Biochemist: The target is a Schlafen AlbA-2 domain-containing protein, with this sequence: MDQKQLLEIIEEGESEGAEFKKSTAQLEKGLRAICAFLNHKGGAVYFGIDNKTLVGQQVSDPTLRSISQKVRQKIKPEITPEITVHGDGREKIIKVAGF

The starting minibinder is: MRFWYLEIDGVPMLPLPPGVSEEVAEEFRRREAELFRRALAARTPEERRRAMRELAELYERIFGPADEEAIAAFLRAIRDLLERD

The two are predicted to dock like this:
């Protein structure tokens, strides 16, 4: 996903298929959204977006593994999420989908 | 085919659909908690079934009829939890 596509998603706002969180500190609330998407029409949670603003967040392998582990532990039956990083520089975001 | 729910500290939780406002979610959670308490405090299976039926109606209003199978699966998980205690 390129930067133009990311900005278009942010401009459209949260929807039945998109949930925005400021950072992975809100992972538990993100898990609620992921589970709802699984039971509905699918979607993705984006970490690094605050009030329609691309604020970015730090990305590291431990962070990505922690997201994967919590999704697998707390959503039943177990799923393996697709976790991708988008953007560049200071404005990276983490997209979590599994659907 | 499959139905998913969250398990937080061993307690099943069915998240609301995306896009539900915070005001609507708060009212829904208050009613949900009341019905859970009635189901937990039920002295007969009939009282528990009645509380669970009202809970199903609450979920059906927020999710709509297209999610009926998912709601039923979640309510079975809740019933099984209540029967273990």
């Amino acid at each position: 996903m390129d930067q133009k596509q990311l900005l278009e998603i942010i401009e459209e706002g949260e929807s039945e298929g998109a949930e925005f969180k400021k950072s992975t500190a809100q992972l538990e609330k993100g898990l609620r959204a992921i589970c709802a998407f699984l039971n509905h029409k699918g979607g993705a949670v984006y970490f690094g977006i605050d009030n329609k603003t691309l604020v970015g967040q730090q990305v590291s392998d431990p962070t990505l593994r922690s997201i994967s582990q919590k999704v697998r532990q707390k959503i039943k039956p177990e799923i393996t999420p697709e976790i991708t990083v988008h953007g560049d520089g200071r404005e990276k975001i983490i997209k979590v989908a599994g659907f | 085919m499959r139905f998913w729910y969250l398990e937080i500290d061993g307690v099943p939780m069915l998240p609301l659909p995306p896009g539900v406002s915070e005001e609507v979610a708060e009212e829904f959670r208050r009613r949900e908690a009341e019905l859970f308490r009635r189901a937990l405090a039920a002295r007969t299976p009939e009282e528990r079934r009645r509380a669970m039926r009202e809970l199903a109606e609450l979920y059906e209003r927020i999710f709509g009829p297209a999610d009926e199978e998912a709601i039923a699966a979640f309510l079975r998980a809740i019933r099984d939890l209540l029967e273990r205690d």

Structural biologist: All structures and binding effects here are computed estimates that experiments would have to confirm.

Biochemist: Would the binder mutation F3L likely compromise its hold on the target?

Structural biologist: Unlikely; the predicted hold tightens. The starting design cannot be placed reliably, whereas this variant rests its loop residue L3 against target N39. The smaller hydrophobic side chain may fit more easily. This becomes the running best.

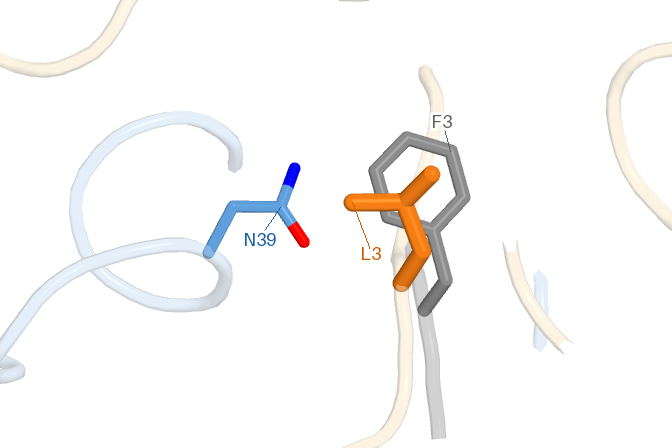
F3L beside target N39, with the old side chain gray, the new one orange and target residues blue. The close-ups each come from a single predicted structure, whose polar contacts are dashed; the text counts only contacts that most of the models share.

Biochemist: Does M13E give better affinity than the running best has?

Structural biologist: No, predicted affinity is about equal. In the binder's second strand, methionine lies against target R32. Glutamate keeps that contact and adds a salt bridge, perhaps offset by the cost of shedding water from the charges. M13 stays.

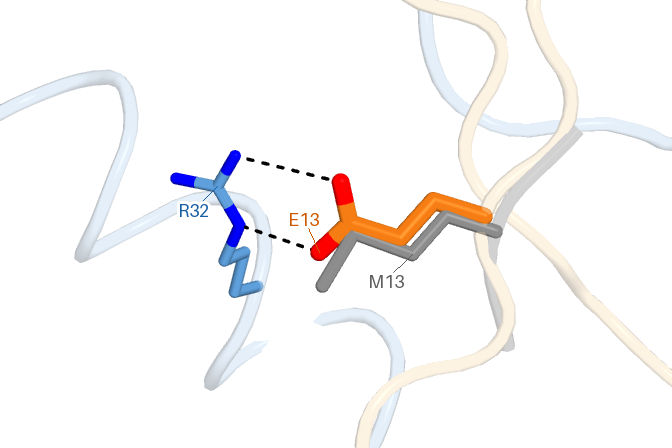
M13E beside target R32.

Biochemist: Does A70L cost us anything in binding?

Structural biologist: No, it gains predicted binding and is kept. Alanine in the binder's third helix makes no lasting contact, while the longer leucine reaches target N39. Binder E22 also gains a salt bridge to target K29, and binder D67 a hydrogen bond to target H40, while binder R2, L3 and W4 lose some packing. The benefit may reflect this wider rearrangement.

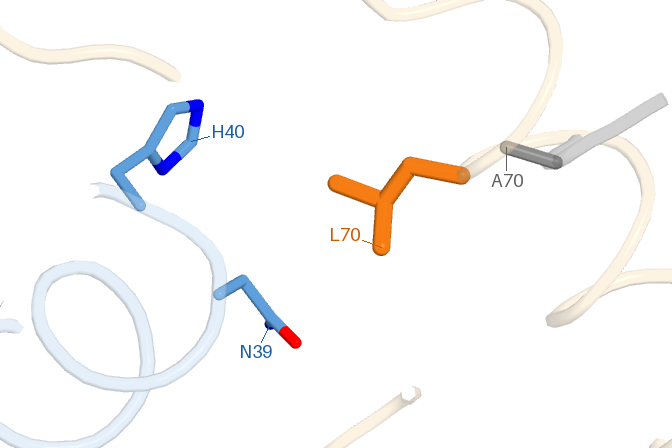
A70L near target N39 and H40, with the old binder laid onto the new pose.

Biochemist: Would L3F, M13E and E26N together likely compromise the hold?

Structural biologist: Unlikely; the modelled hold tightens, and all three carry forward. Either residue at binder position 3 only grazes the target, and position 26 makes no steady contact. E13 replaces packing against target R32 with a salt bridge. Binder W4 regains target K76 and binder I8 meets target E28, although binder P15, D67 and L70 lose contacts. No single mutation can take the credit.

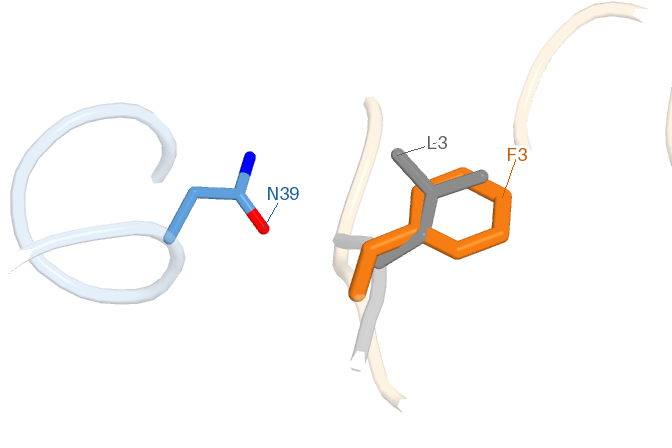
L3F beside target N39.

Biochemist: Does E7K improve affinity over the running best?

Structural biologist: No, predicted affinity is far poorer. E7, in the binder's first strand, makes a backbone hydrogen bond with target K74 and lies against target K76. Lysine keeps only the backbone bond, and binder W4 and I8 lose packing too. A positive charge between two target lysines is probably repelled.

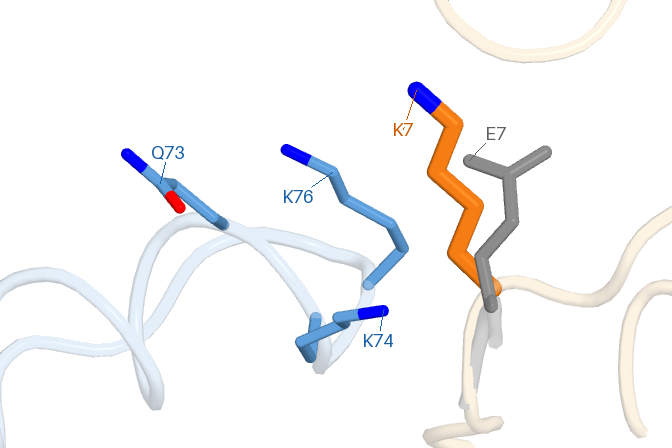
E7K with target Q73, K74 and K76.

Biochemist: Does W4R cost us any binding?

Structural biologist: Yes, predicted binding is lost. This binder loop tryptophan nestles against target L38, I75, K76, P77 and I79. Arginine keeps the backbone hydrogen bond to target N39 and adds a bond to the backbone of target P77, but gives up target K76 and I79. The broad ring seems better suited to this largely hydrophobic patch.

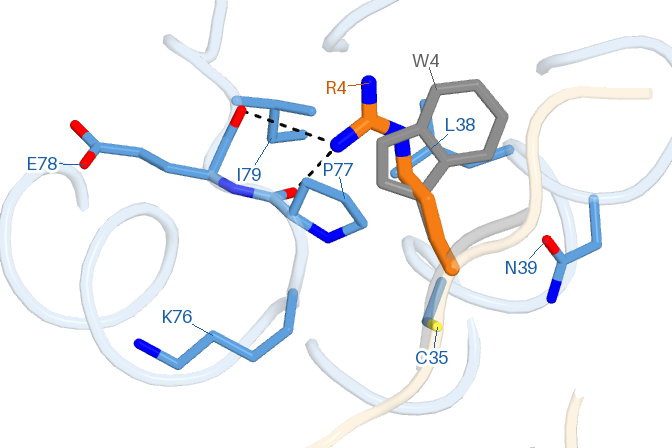
W4R with target L38, N39, K76, P77 and I79.

Biochemist: Would R2I, L6G and R29Y likely loosen the hold?

Structural biologist: Yes, they are predicted to loosen it. L6, in the binder's first strand, fits against target L31, R32, C35 and I75, whereas glycine hardly reaches the surface. Binder position 2 stays unengaged, and Y29, in the first helix, replaces a like-charge encounter with target R32 by packing. Losing the leucine plausibly outweighs that, though the mutations are not separated.

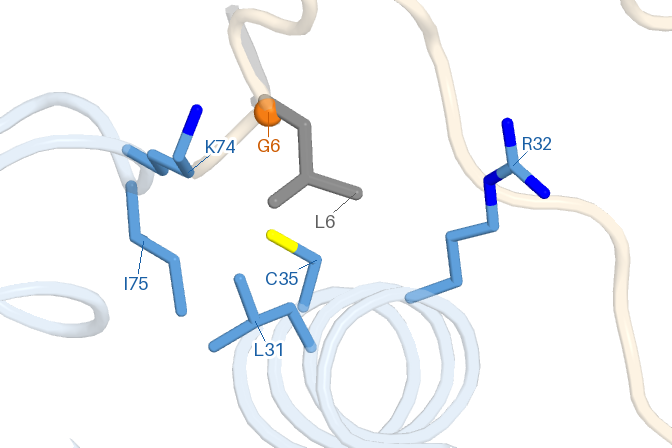
L6G with target L31, R32, C35 and I75.

Biochemist: Does F3Q give better affinity than the running best has?

Structural biologist: No, computed affinity is far poorer. Both side chains merely brush target N39, K76 and P77, and binder L70 even regains target N39, so the contacts don't explain the drop. A hydrophobic residue may help shape this binder loop.

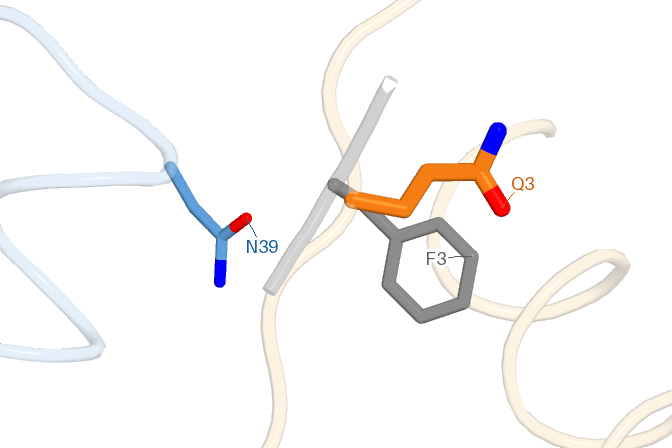
F3Q beside target N39.

Biochemist: Do W4F, Y5N and L6A cost us anything?

Structural biologist: Yes, a great deal of predicted binding, and no reliable pose remains. Binder W4 and L6 supply hydrophobic packing, while Y5 between them lies against target K76 and pairs with its backbone. Shrinking all three probably removes the core of the interface, though their individual shares are unknown.

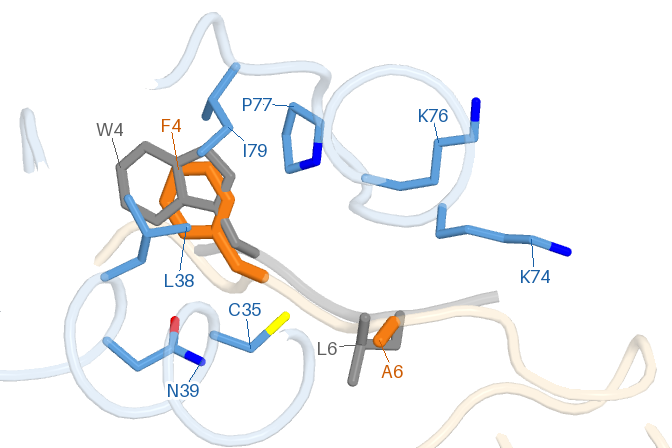
W4F and L6A with target C35, L38, N39, K76 and P77.

Biochemist: Would E13K, E22R and D67R likely compromise the hold?

Structural biologist: Yes, the predicted hold is far weaker. Binder positions 13 and 22 lose their salt bridges to target R32 and K29, respectively, although the previously unengaged loop position 67 gains a hydrogen bond to the backbone of target N39. Turning three acids into bases probably suits this positively charged surface poorly.

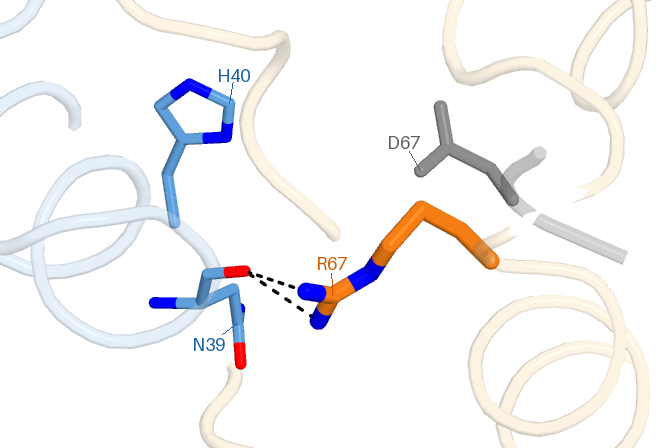
D67R near target N39 and H40.

Biochemist: Does E32Q give better affinity than the running best has?

Structural biologist: Yes, far better predicted affinity, making it the new running best. Neither residue at this position in the binder's first helix steadily touches the target, so direct contacts don't explain the gain. Binder P15 does regain packing against target R32; perhaps removing the charge lets the binder settle differently.

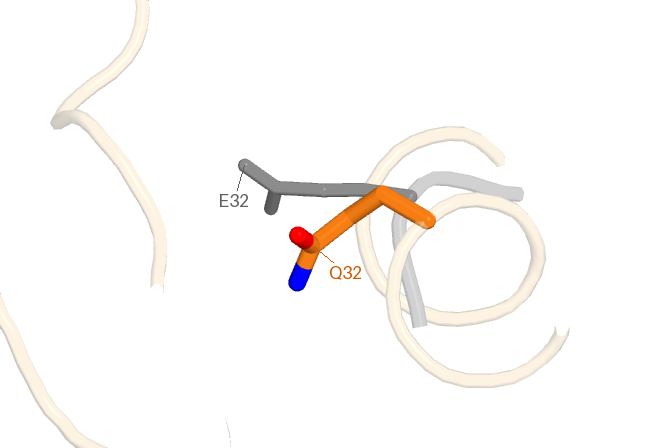
E32Q, with no target residue close enough to be drawn.

Biochemist: Does D67T cost us anything in binding?

Structural biologist: No cost; predicted binding holds. Aspartate in this binder loop only skims target H40, and threonine has no lasting contact, so little seems to be at stake. The running best keeps D67.

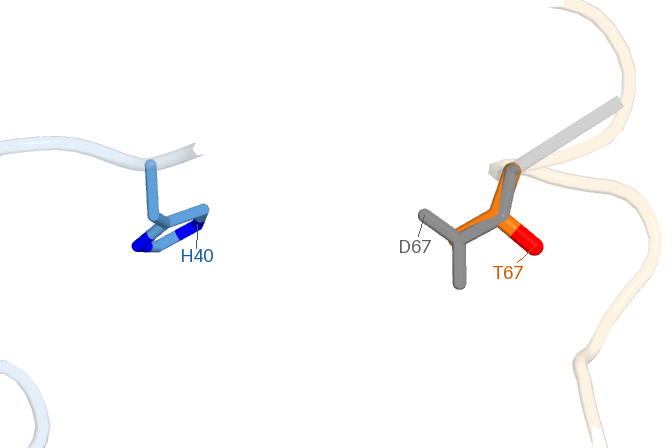
D67T near target H40.

Biochemist: Would Y5Q likely compromise the hold?

Structural biologist: Yes, the modelled hold weakens greatly, and the binder's placement becomes uncertain. Glutamine could in principle make the same backbone bond to target K76, which suggests that the tyrosine ring matters, perhaps by supporting that lysine's hydrocarbon stem and keeping the backbones aligned.

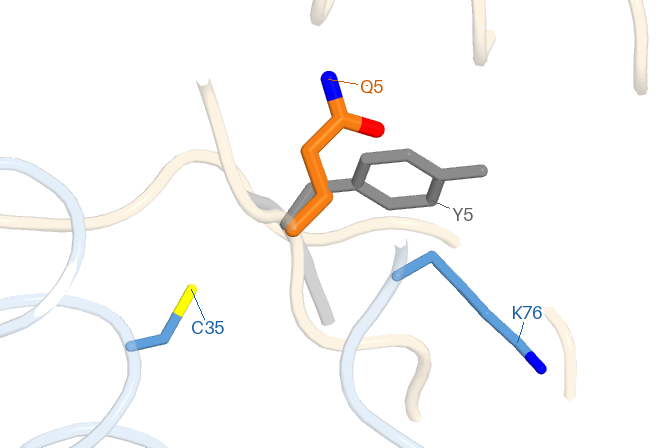
Y5Q with target C35 and K76.

Biochemist: Does F3H improve affinity over the running best?

Structural biologist: No, predicted affinity is far poorer. Histidine grazes the same target residues as phenylalanine, but binder L6 shifts from target C35 toward target K74 and I75, and binder P15 loses target R32 and A36. Given the leucine and glutamine variants, hydrophobicity seems more important here than having a ring.

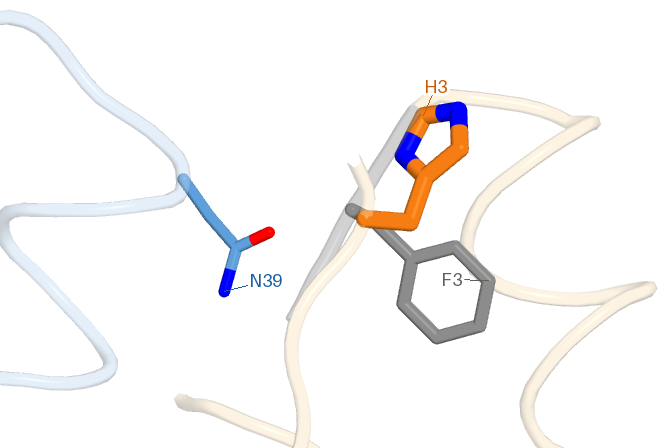
F3H beside target N39.

Biochemist: Do F3V, W4H and L6K cost us any binding?

Structural biologist: Yes, the predicted loss is large, with no dependable pose. Valine shrinks a peripheral binder residue, histidine offers less hydrophobic surface than tryptophan, and lysine brings a charge where leucine meets target L31, R32 and C35. Lost packing and repulsion could both contribute.

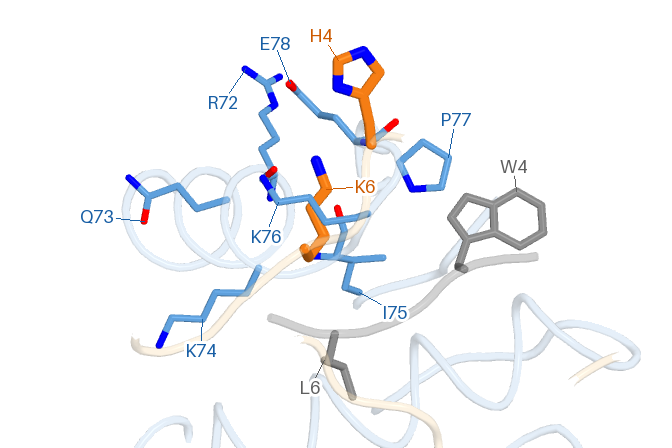
L6K and W4H near target R72 through E78, with the variant laid onto the earlier design's pose.

Biochemist: Would E13N likely compromise the hold?

Structural biologist: Yes, the predicted hold weakens. The salt bridge to target R32 disappears, and binder I8 loses target E28. Methionine can pack against that arginine and glutamate can pair with its charge, while the shorter, neutral asparagine apparently does neither. E13 stays.

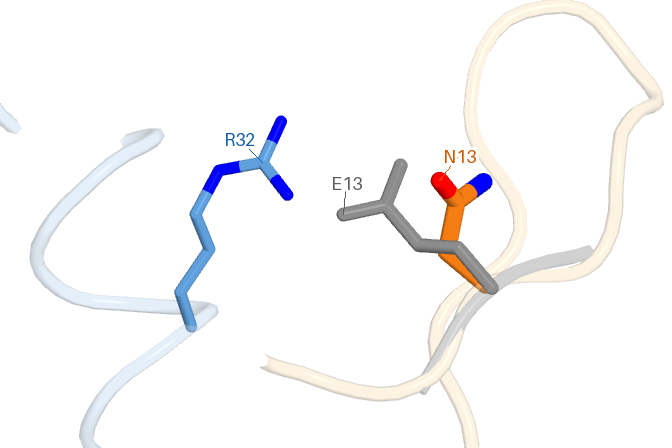
E13N beside target R32.

Biochemist: Which design is best overall?

Structural biologist: The one carrying M13E, E26N, E32Q and A70L, with F3 restored. It is predicted to bind far better than the start, with a confidently modelled interface: MRFWYLEIDGVPELPLPPGVSEEVANEFRRRQAELFRRALAARTPEERRRAMRELAELYERIFGPADEELIAAFLRAIRDLLERD

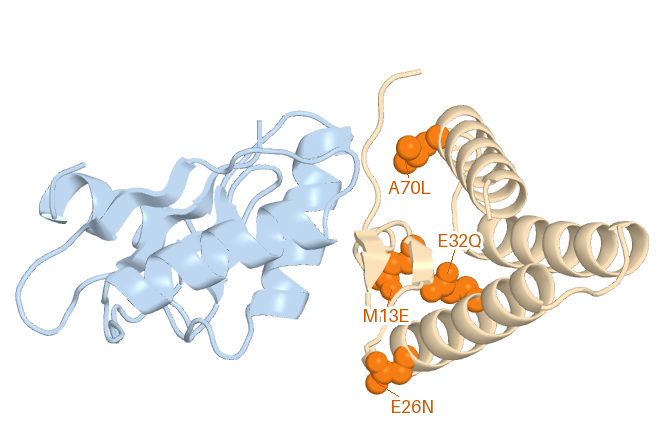
The whole final complex, with the target pale blue, the binder pale orange and side chains that differ from the start as orange spheres.

Biochemist: What does this target want from a binder?

Structural biologist: The predictions favor an interface carried by binder positions 4 to 7. That means a large aromatic at 4 for the patch around target L38, I75 and P77, tyrosine at 5 against target K76, and probably leucine at 6 against target L31, R32 and C35. The backbones of binder Y5 and E7 pair with target K76 and K74, while binder I8 and P15 add packing along the target helix.

They also favor glutamate over lysine at binder position 7, and glutamate or methionine at 13, facing target R32. Even with little or no direct contact, binder position 3 prefers a hydrophobic residue, and 32 prefers glutamine to glutamate. They argue against shrinking binder positions 4 to 6, making position 3 polar, or adding positive charge opposite the target's lysines and arginine.